User: The target is an SMI1/KNR4 family protein from Actinomycetes, possibly a single domain of it, and the binder is a 75-residue minibinder.

Target sequence: MLTDLERVLPRLREHRIAGGRGIDWVSIESDLGTRLPSDFIELAEAYPRFSLDDFLSVHIPEPGGERFFTAGVRETLDELSDLRDSGMSHEHVPYPEPGGLFPWGDSAEGDTFYWRTTGGHPDAWTILVSGHNDDWCAYQGTVTEYLAGLLAGTVSPDGLPPDFPREAPTLDFD

Starting binder: MKIKNKDPKELLKELEKLAIKVFNDYVEEGGEPKKFPRYKIRLRRQLRFNTENPELVDFFLELLEKMAEEYEKKR

This is the structural model for those sequences.
């Protein structure tokens, strides 16, 4: 599931961790009430948290930091709830409400990258990006497909800064 | 945050001055007070990146949010 992403971002592959990172997924799933998509689990077991172009941060849990991860998910869901209370969520609701949004990434500019938790299985979840200028853009695919497509130029970066992604993307691990 | 005083009264004055400046800059740049809840997300992320005191960030954002609400009621 990571092949297309690693092809367009070969520097990522240089940091691939073999044998898994030992994240306690049972604890995360129990805390949040759901499994996460299998491509995201594969990504998280291969790489620590990273950001692209000092802009898009992918929220990957750390082994031993599962509570920090789930707390971060809840904080972002609270942000969405506040937007909804202000009439600014465009009818989107926070997970775990039915079809609610579940965050997986953000930017310092206020963009938030979500899954739409529709369908019966997390592997059927799709992408919705809540842009900081209030541009809400859907993508029918997985996180790893979305990231690979953005970097390859096959997915529209609508609602994102005009200079993202760079032709030679930068990669930073936290 | 450039807040250096430990005196609560001086800290509040500094926060209020900063809030007024940030709100005025937001409006001057074309920001809509009705859309401040969206801008708050950006501010929180940027302020938390630059400070280690999240309670001050949260308090500051509450001041700004109230200013935006009052501004809207007067229009």
């Amino acid at each position: 599931m990571l092949t297309d992403l690693e092809r367009v971002l070969p520097r990522l592959r240089e940091h691939r961790i073999a044998g898994g990172r030992g994240i306690d997924w049972v604890s995360i799933e129990s805390d949040l009430g759901t499994r996460l998509p299998s491509d995201f689990i594969e990504l998280a077991e291969a790489y620590p948290r990273f950001s692209l172009d000092d802009f898009l941060s992918v929220h990957i849990p750390e082994p031993g930091g599962e509570r920090f991860f789930t707390a971060g998910v809840r904080e972002t869901l609270d942000e969405l709830s506040d937007l909804r209370d202000s009439g600014m969520s465009h009818e989107h609701v926070p997970y775990p409400e039915p079809g609610g949004l579940f965050p997986w990434g953000d930017s310092a500019e206020g963009d938030t990258f979500y899954w739409r938790t529709t369908g019966g299985h997390p592997d059927a979840w799709t992408i919705l990006v809540s842009g900081h200028n209030d541009d809400w853009c859907a993508y029918q695919g997985t996180v790893t497909e979305y990231l690979a497509g953005l970097l390859a130029g096959t997915v529209s970066p609508d609602g994102l800064p005009p200079d993202f992604p760079r032709e030679a993307p930068t990669l930073d691990f936290d | 945050m450039k807040i250096k005083n430990k005196d609560p009264k001086e800290l509040l004055k500094e926060l209020e001055k900063l809030a007024i400046k940030v709100f005025n800059d937001y409006v001057e740049e074309g920001g809509e007070p009705k859309k401040f809840p969206r801008y708050k997300i950006r501010l929180r992320r940027q302020l938390r990146f630059n400070t280690e005191n999240p309670e001050l960030v949260d308090f500051f954002l509450e001041l700004l949010e109230k200013m935006a609400e009052e501004y809207e009621k007067k229009r």

What is the site like?

Advisor: It is acidic. Target helices supply E75, E79 and D82, while strands and loops add D106, E109 and D134, with L83 and M88 offering nonpolar surface. The binder faces it with its arginine-rich second helix. All structures and binding effects here come from a model's predictions rather than from measurements.

User: What's the binding verdict on the binder mutations K40->R, I41->T, R45->D and R48->N?

Advisor: Unfavorable: predicted binding is far weaker than at the start. Binder R45 formed salt bridges with target E79 and D106, R48 paired with target E75, and I41 lay against target E79 and L83. The new design has no reliable placement, plausibly because it removes positive charges and puts an aspartate among acids.

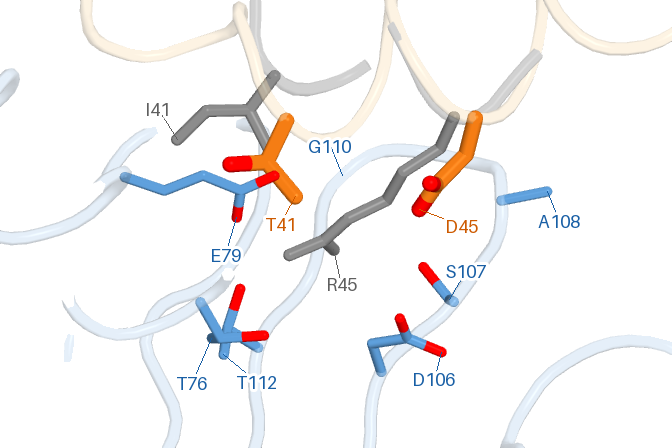
Binder R45->D and I41->T overlaid on the earlier pose near target E79 and D106, with old side chains gray, new ones orange and target residues blue. The close-ups each come from a single predicted structure, whose polar contacts are dashed; some don't hold up in repeat predictions, and the text doesn't count them.

User: Up, down, or flat: binding after K35->L, R38->Y, R45->Y and Q46->W on the starting binder?

Advisor: Far down, in the prediction. Binder R38 hydrogen-bonded to target S130 and the G131 backbone. Tyrosines at 38 and 45 lack arginine's charge and flexibility, which may be why the model cannot settle on a pose, though the other mutations could contribute.

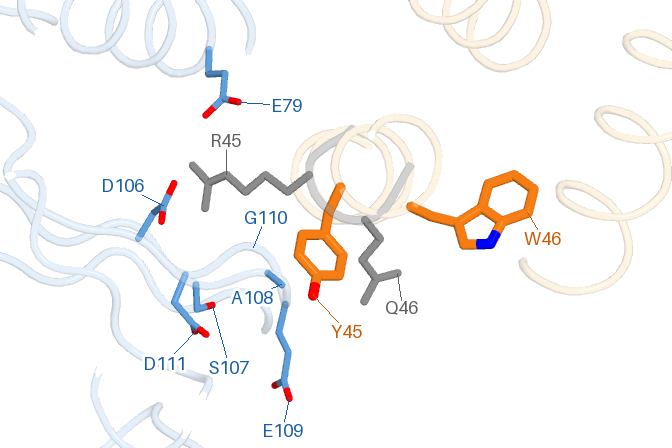
Binder R45->Y and Q46->W overlaid on the earlier pose near target E79, D106 and E109.

User: Do L15->F, V22->I, R38->G and L64->F render the starting binder less effective?

Advisor: Yes, it is predicted to be far less effective. Of these positions only 38 steadily touched the target, and glycine deletes the side chain that lay against target L83, M88 and D134. No dependable complex emerges, although the mutations in the other helices might also disturb the fold.

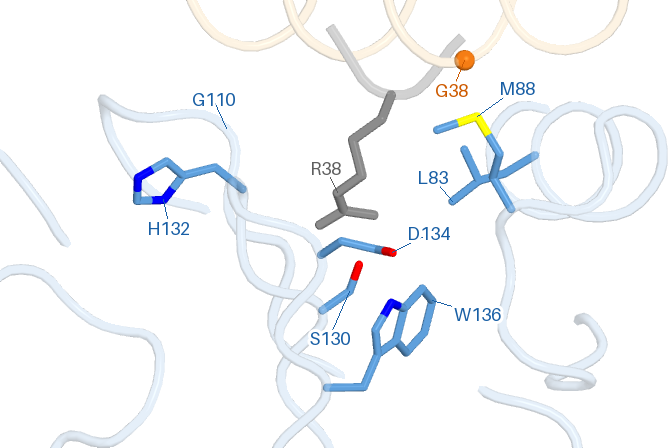
Binder R38->G near target L83, M88, S130 and D134.

User: Weaker or stronger: the starting binder with K35->N, R38->Y, R44->Y and R45->A?

Advisor: Much weaker, as modelled. Binder R44 only grazed the target, but R38 and R45 were well engaged, and K35 rested on target M88. Stripping this much positive charge from the helix probably explains why its docking becomes uncertain.

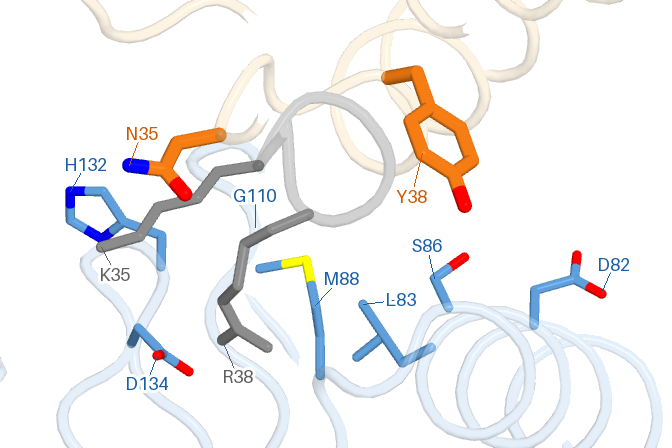
Binder R38->Y and K35->N overlaid on the earlier pose near target L83, M88 and D134.

User: What's the verdict on K35->M, K40->Y, R45->T and Q46->W?

Advisor: Unfavorable: computed binding falls far below the start, which remains the running best. Threonine is too short to reproduce binder R45's links to target E79, D106 and T112, and bulky rings replace residues that only brushed the target. Without a trustworthy pose, these effects cannot be separated.

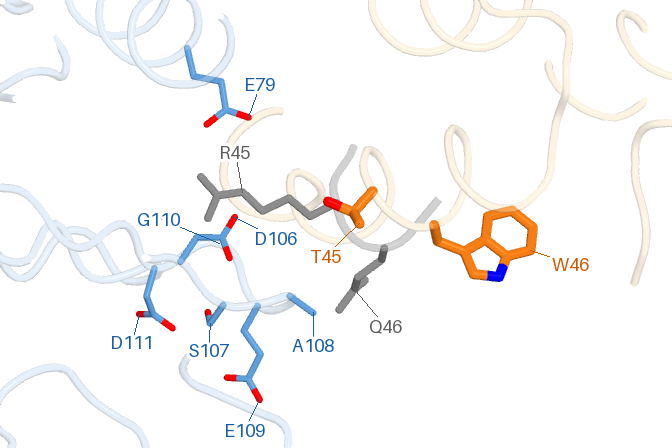
Binder R45->T and Q46->W overlaid on the earlier pose near target E79, D106 and A108.

User: Up, down, or flat after L12->I, P33->K, R45->N and F49->R?

Advisor: Up, by prediction, and all four mutations carry forward in the new running best. Binder N45 gives up the arginine's salt bridges but keeps a hydrogen bond to the target S107 backbone. Where F49 made no lasting contact, R49 pairs with target D106, hydrogen-bonds to S57 and the backbones of F55 and S107, and lies against S107 and A108. Elsewhere, binder K34 replaces K35 on target M88, P37 moves onto target D82, and D58 comes near the like-charged target E75.

Binder positions 12 and 33 stay off the interface, so the likeliest explanation is that R49 takes over the pairing with target D106, though no mutation is tested alone.

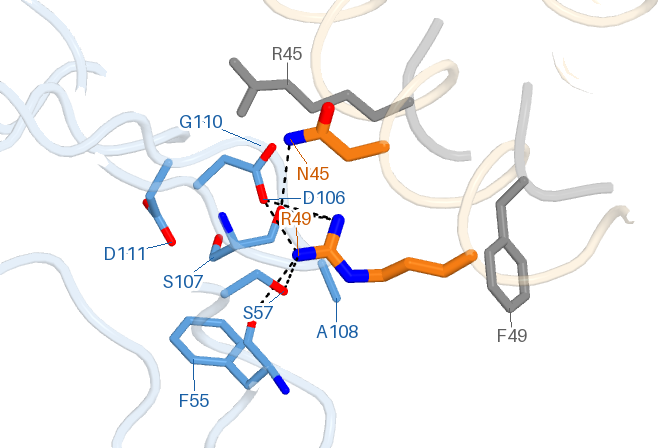
Binder R45->N and F49->R near target F55, S57, D106 and S107.

User: Do P37->N, R42->A, N45->S and R49->I make this running best less effective?

Advisor: Yes, far less effective in the model. The binder adopts a different pose, with N37 by target A108 and E109, A42 on target M88 and S45 bonded to target D134. I49 holds nothing steadily. Losing the salt bridges from binder R49 to target D106 and from R42 to target E109 may release the earlier arrangement.

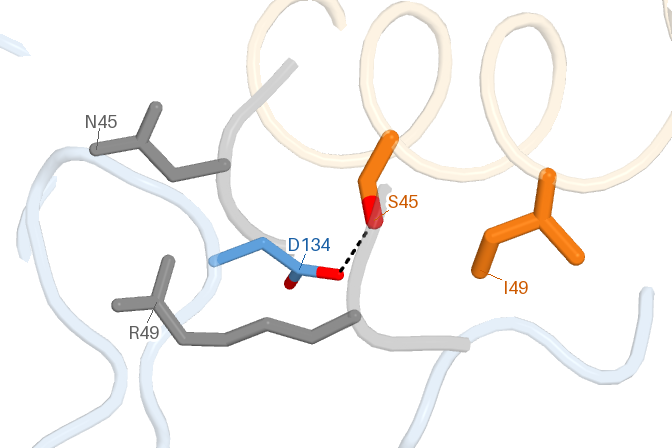
Binder R49->I and N45->S with target D134, the old binder overlaid on the new pose.

User: Weaker or stronger: the running best with K34->L and R42->G?

Advisor: Weaker, the model predicts. Binder G42 only skims target E109, where arginine made a salt bridge, and glycine may also loosen the helix. Position 34 moves from target M88 to N133, and binder R38 loses its salt bridge to target D134. New packing by binder K35 and I41 apparently does not compensate.

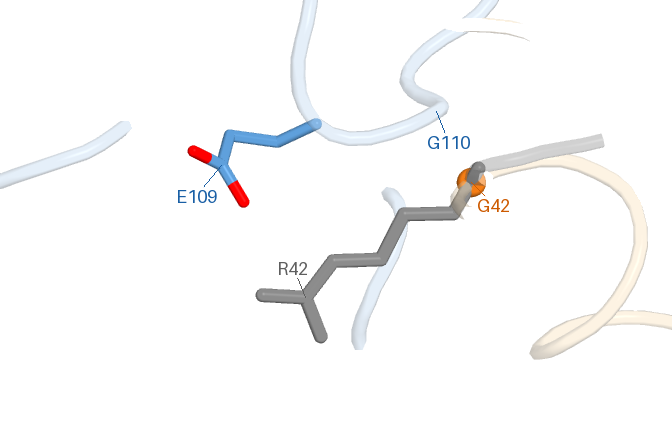
Binder R42->G near target E109 and G110.

User: What's the verdict on P37->Q, R38->Q, I41->S and R49->I?

Advisor: Unfavorable: expected binding is far below the running best. Binder R38 and R49 gripped target D134 and D106 from opposite ends of the helix, with I41 packed between them. Removing both charges and that nonpolar side chain plausibly explains why no convincing pose remains.

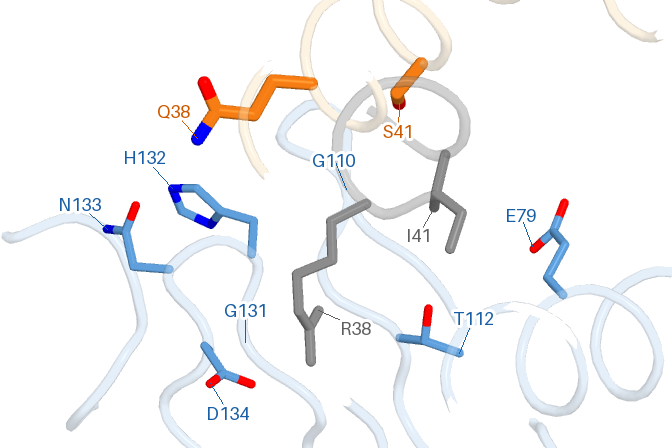
Binder R38->Q and I41->S overlaid on the earlier pose near target E79, G110 and D134.

User: Up, down, or flat after K35->M and I41->L?

Advisor: Predicted binding is sharply down. Binder K35 hardly reached target M88, whereas I41 fitted against target E79 and G110. Leucine is just as nonpolar but branches differently, so the loss of a reliable pose may reflect a strict shape requirement, though M35 could share the blame.

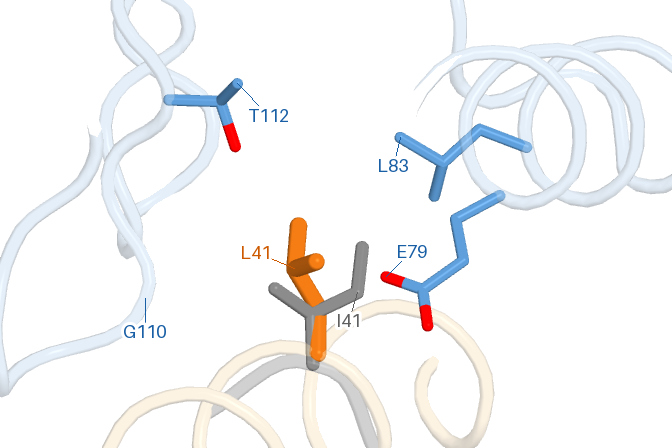
Binder I41->L near target E79, L83, G110 and T112.

User: Do P37->K, I41->Y, R42->F and R44->K render the binder less effective?

Advisor: Yes, far less than the running best, by prediction. Tyrosine may crowd binder I41's spot beside target G110, and phenylalanine cannot form a salt bridge with target E109. Lysine keeps the charge with which binder R44 engaged target E75 and E79, but the docking is too uncertain to show whether those links survive.

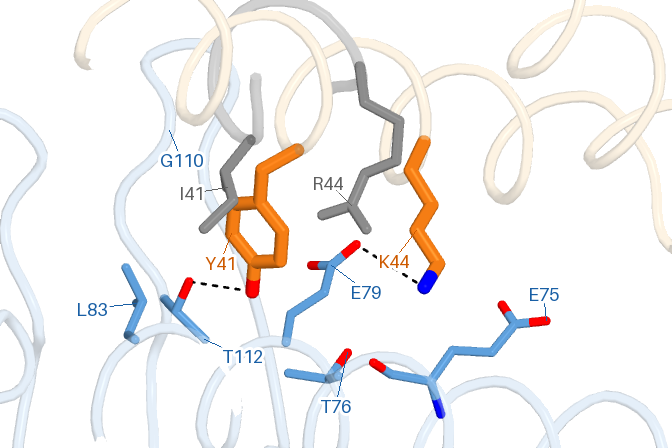
Binder I41->Y and R44->K near target E75, E79, L83 and G110.

User: Weaker or stronger with K34->R, R42->H, Q46->R and R49->P?

Advisor: Far weaker, as computed. Proline erases binder R49's side-chain bonds around target D106 and tends to break helices, while histidine is a short, mostly neutral substitute for R42 beside target E109. Even with arginines added elsewhere, the binder finds no clear placement.

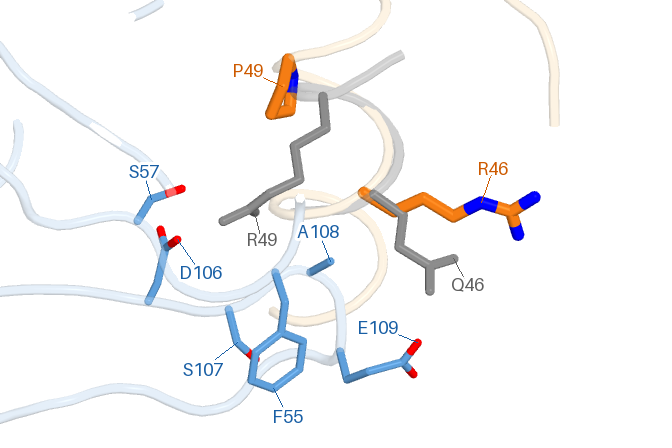
Binder R49->P and Q46->R overlaid on the earlier pose near target S57, D106 and E109.

User: What's the verdict on P37->R and R42->K?

Advisor: Unfavorable: modelled binding is far weaker. Binder P37 sat against target D82 and R42 paired with target E109. Both replacements seem suited to acidic neighbors, yet no dependable pose results, and the contacts do not explain why. Perhaps the compact, rigid proline helps seat the helix.

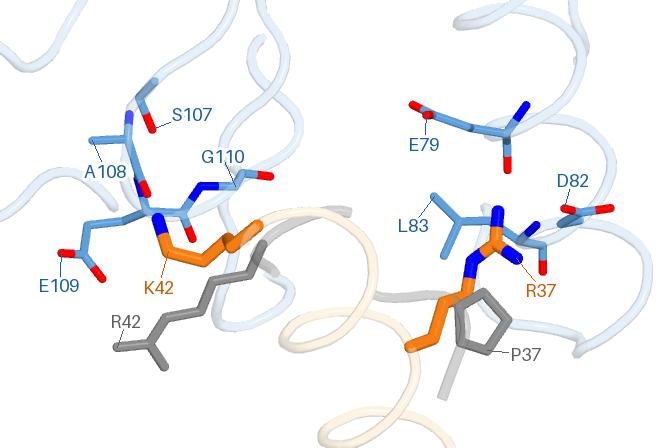
Binder R42->K and P37->R overlaid on the earlier pose near target D82, L83 and E109.

User: Up, down, or flat after E32->D, K35->N, R38->Y and R49->K?

Advisor: Steeply down, according to the prediction. Tyrosine cannot keep binder R38's salt bridge to target D134. Lysine preserves the charge at 49 but lacks arginine's broad hydrogen-bonding head, which reached target S57 and nearby backbone. Either could account for the unresolved pose, since binder positions 32 and 35 had little or no contact.

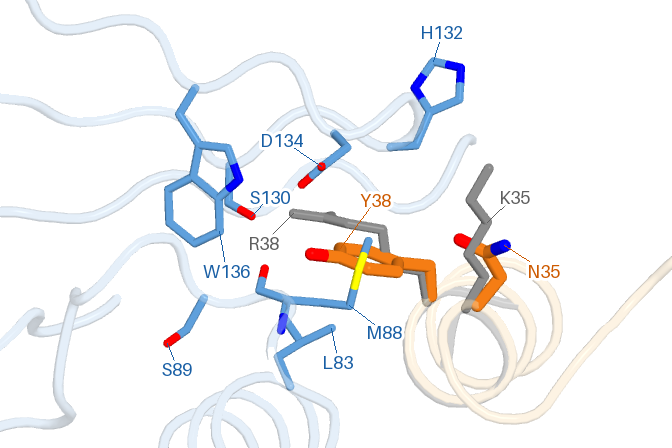
Binder R38->Y and K35->N overlaid on the earlier pose near target M88, S130 and D134.

User: Do R42->K and N45->S make the running best less effective?

Advisor: Yes, it is predicted to be less effective. The pose shifts: binder K42 leaves target E109 for E79, G110 and T112, and S45 bonds to target E79 instead of the S107 backbone. Binder R38 gains contacts, but K34, P37 and I41 lose their packing on target M88, D82 and G110, respectively. The original pair may keep the helix better aligned.

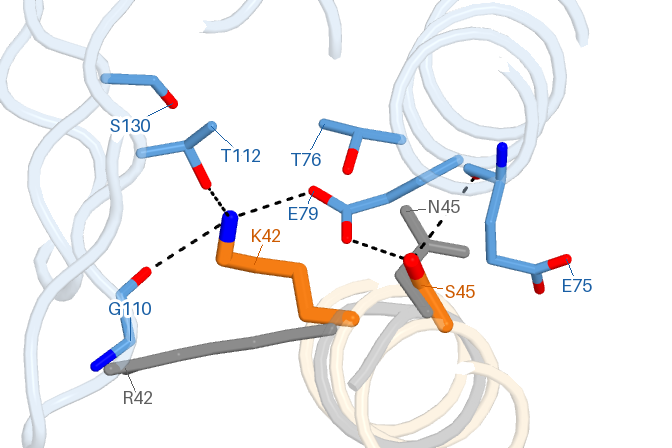
Binder R42->K and N45->S near target E79, G110 and T112, the old binder overlaid on the new pose.

User: Weaker or stronger with R38->D and K40->R?

Advisor: Much weaker, in the model. Binder K40 merely grazed target D82, so the charge reversal at 38 is the likelier reason that no firm pose appears. Aspartate would be repelled by target D134 and probably fall short of S130 and G131.

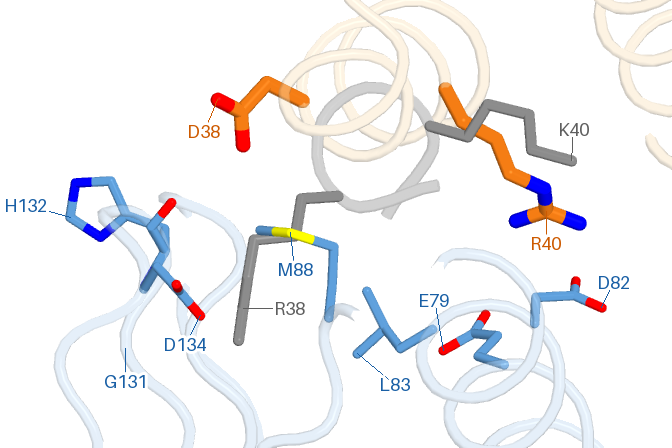
Binder R38->D and K40->R overlaid on the earlier pose near target D82, G131 and D134.

User: What's the verdict on F36->Y and E65->K?

Advisor: Favorable: predicted binding is far stronger, and both mutations join the running best. Neither position steadily touches the target before or after, so direct contacts do not explain the gain. Elsewhere, binder K35, P37 and R38 gain packing on target M88, L83 and H132, respectively. Binder D58 is no longer close to target E75, and R49 loses its bond to the target S107 backbone. Tyrosine may adjust how the helix sits, and lysine may improve overall attraction to an acidic target, but neither is isolated.

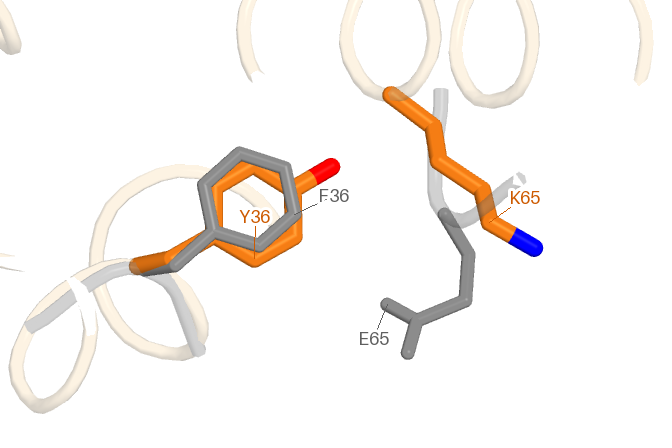
Binder F36->Y and E65->K, with no target residue close enough to be drawn.

User: Up, down, or flat after K2->Y, K35->L, P37->H and I41->N?

Advisor: Far down from the new running best, as predicted. Binder N41 still touches target G110 but loses E79 and L83, suggesting that a polar amide fills this spot poorly. L35 leaves target M88, H37 keeps target L83 but not D82, and Y2 loses a faint contact with target F173. Binder R38, R44 and R49 also shed packing, and a new salt bridge from K40 to target E79 appears insufficient to compensate.

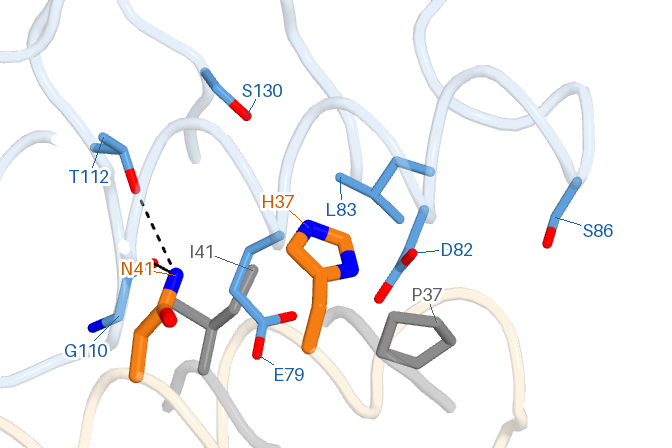
Binder I41->N and P37->H near target E79, D82, L83 and G110.

User: Which design is best overall?

Advisor: The one carrying L12->I, P33->K, F36->Y, R45->N, F49->R and E65->K. It has a confidently modelled interface and is predicted to bind far better than the start.

Final binder: MKIKNKDPKELIKELEKLAIKVFNDYVEEGGEKKKYPRYKIRLRNQLRRNTENPELVDFFLELLKKMAEEYEKKR

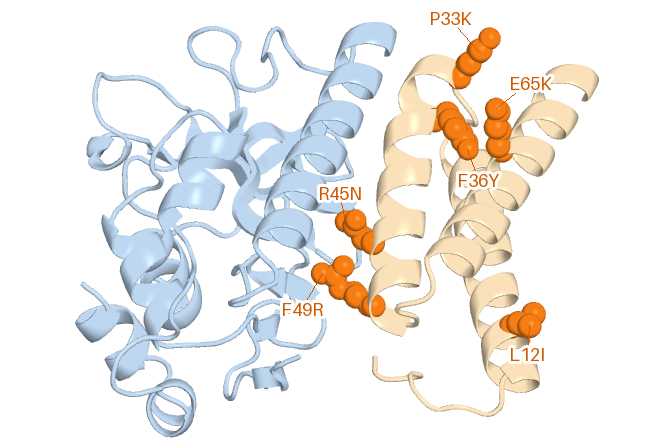
The whole final complex, with the target pale blue, the binder pale orange and side chains that differ from the start as orange spheres.

User: What does this target want from a binder?

Advisor: The predictions favor a positively charged helix anchored by arginines that combine salt bridges with hydrogen bonds: R38 at target S130, G131 and D134, and R49 at target F55, S57 and D106. Between them, they favor nonpolar isoleucine at 41 against target E79, L83 and G110, with compact P37 nearby on target D82 and L83. Binder R42, R44 and R48 meet target E109, E79 and E75, respectively, while K34 and K35 cover target M88. With R49 present, neutral amides at binder 45 and 46 serve to bond the target backbone at S107 and A108. Positions off the interface matter too, as binder Y36 and K65 together show.

The predictions disfavor designs that replace either anchor, point acids at the site, or alter binder P37, I41 or R42, even with similar side chains. Because the mutations come in groups, each single-position preference remains an inference.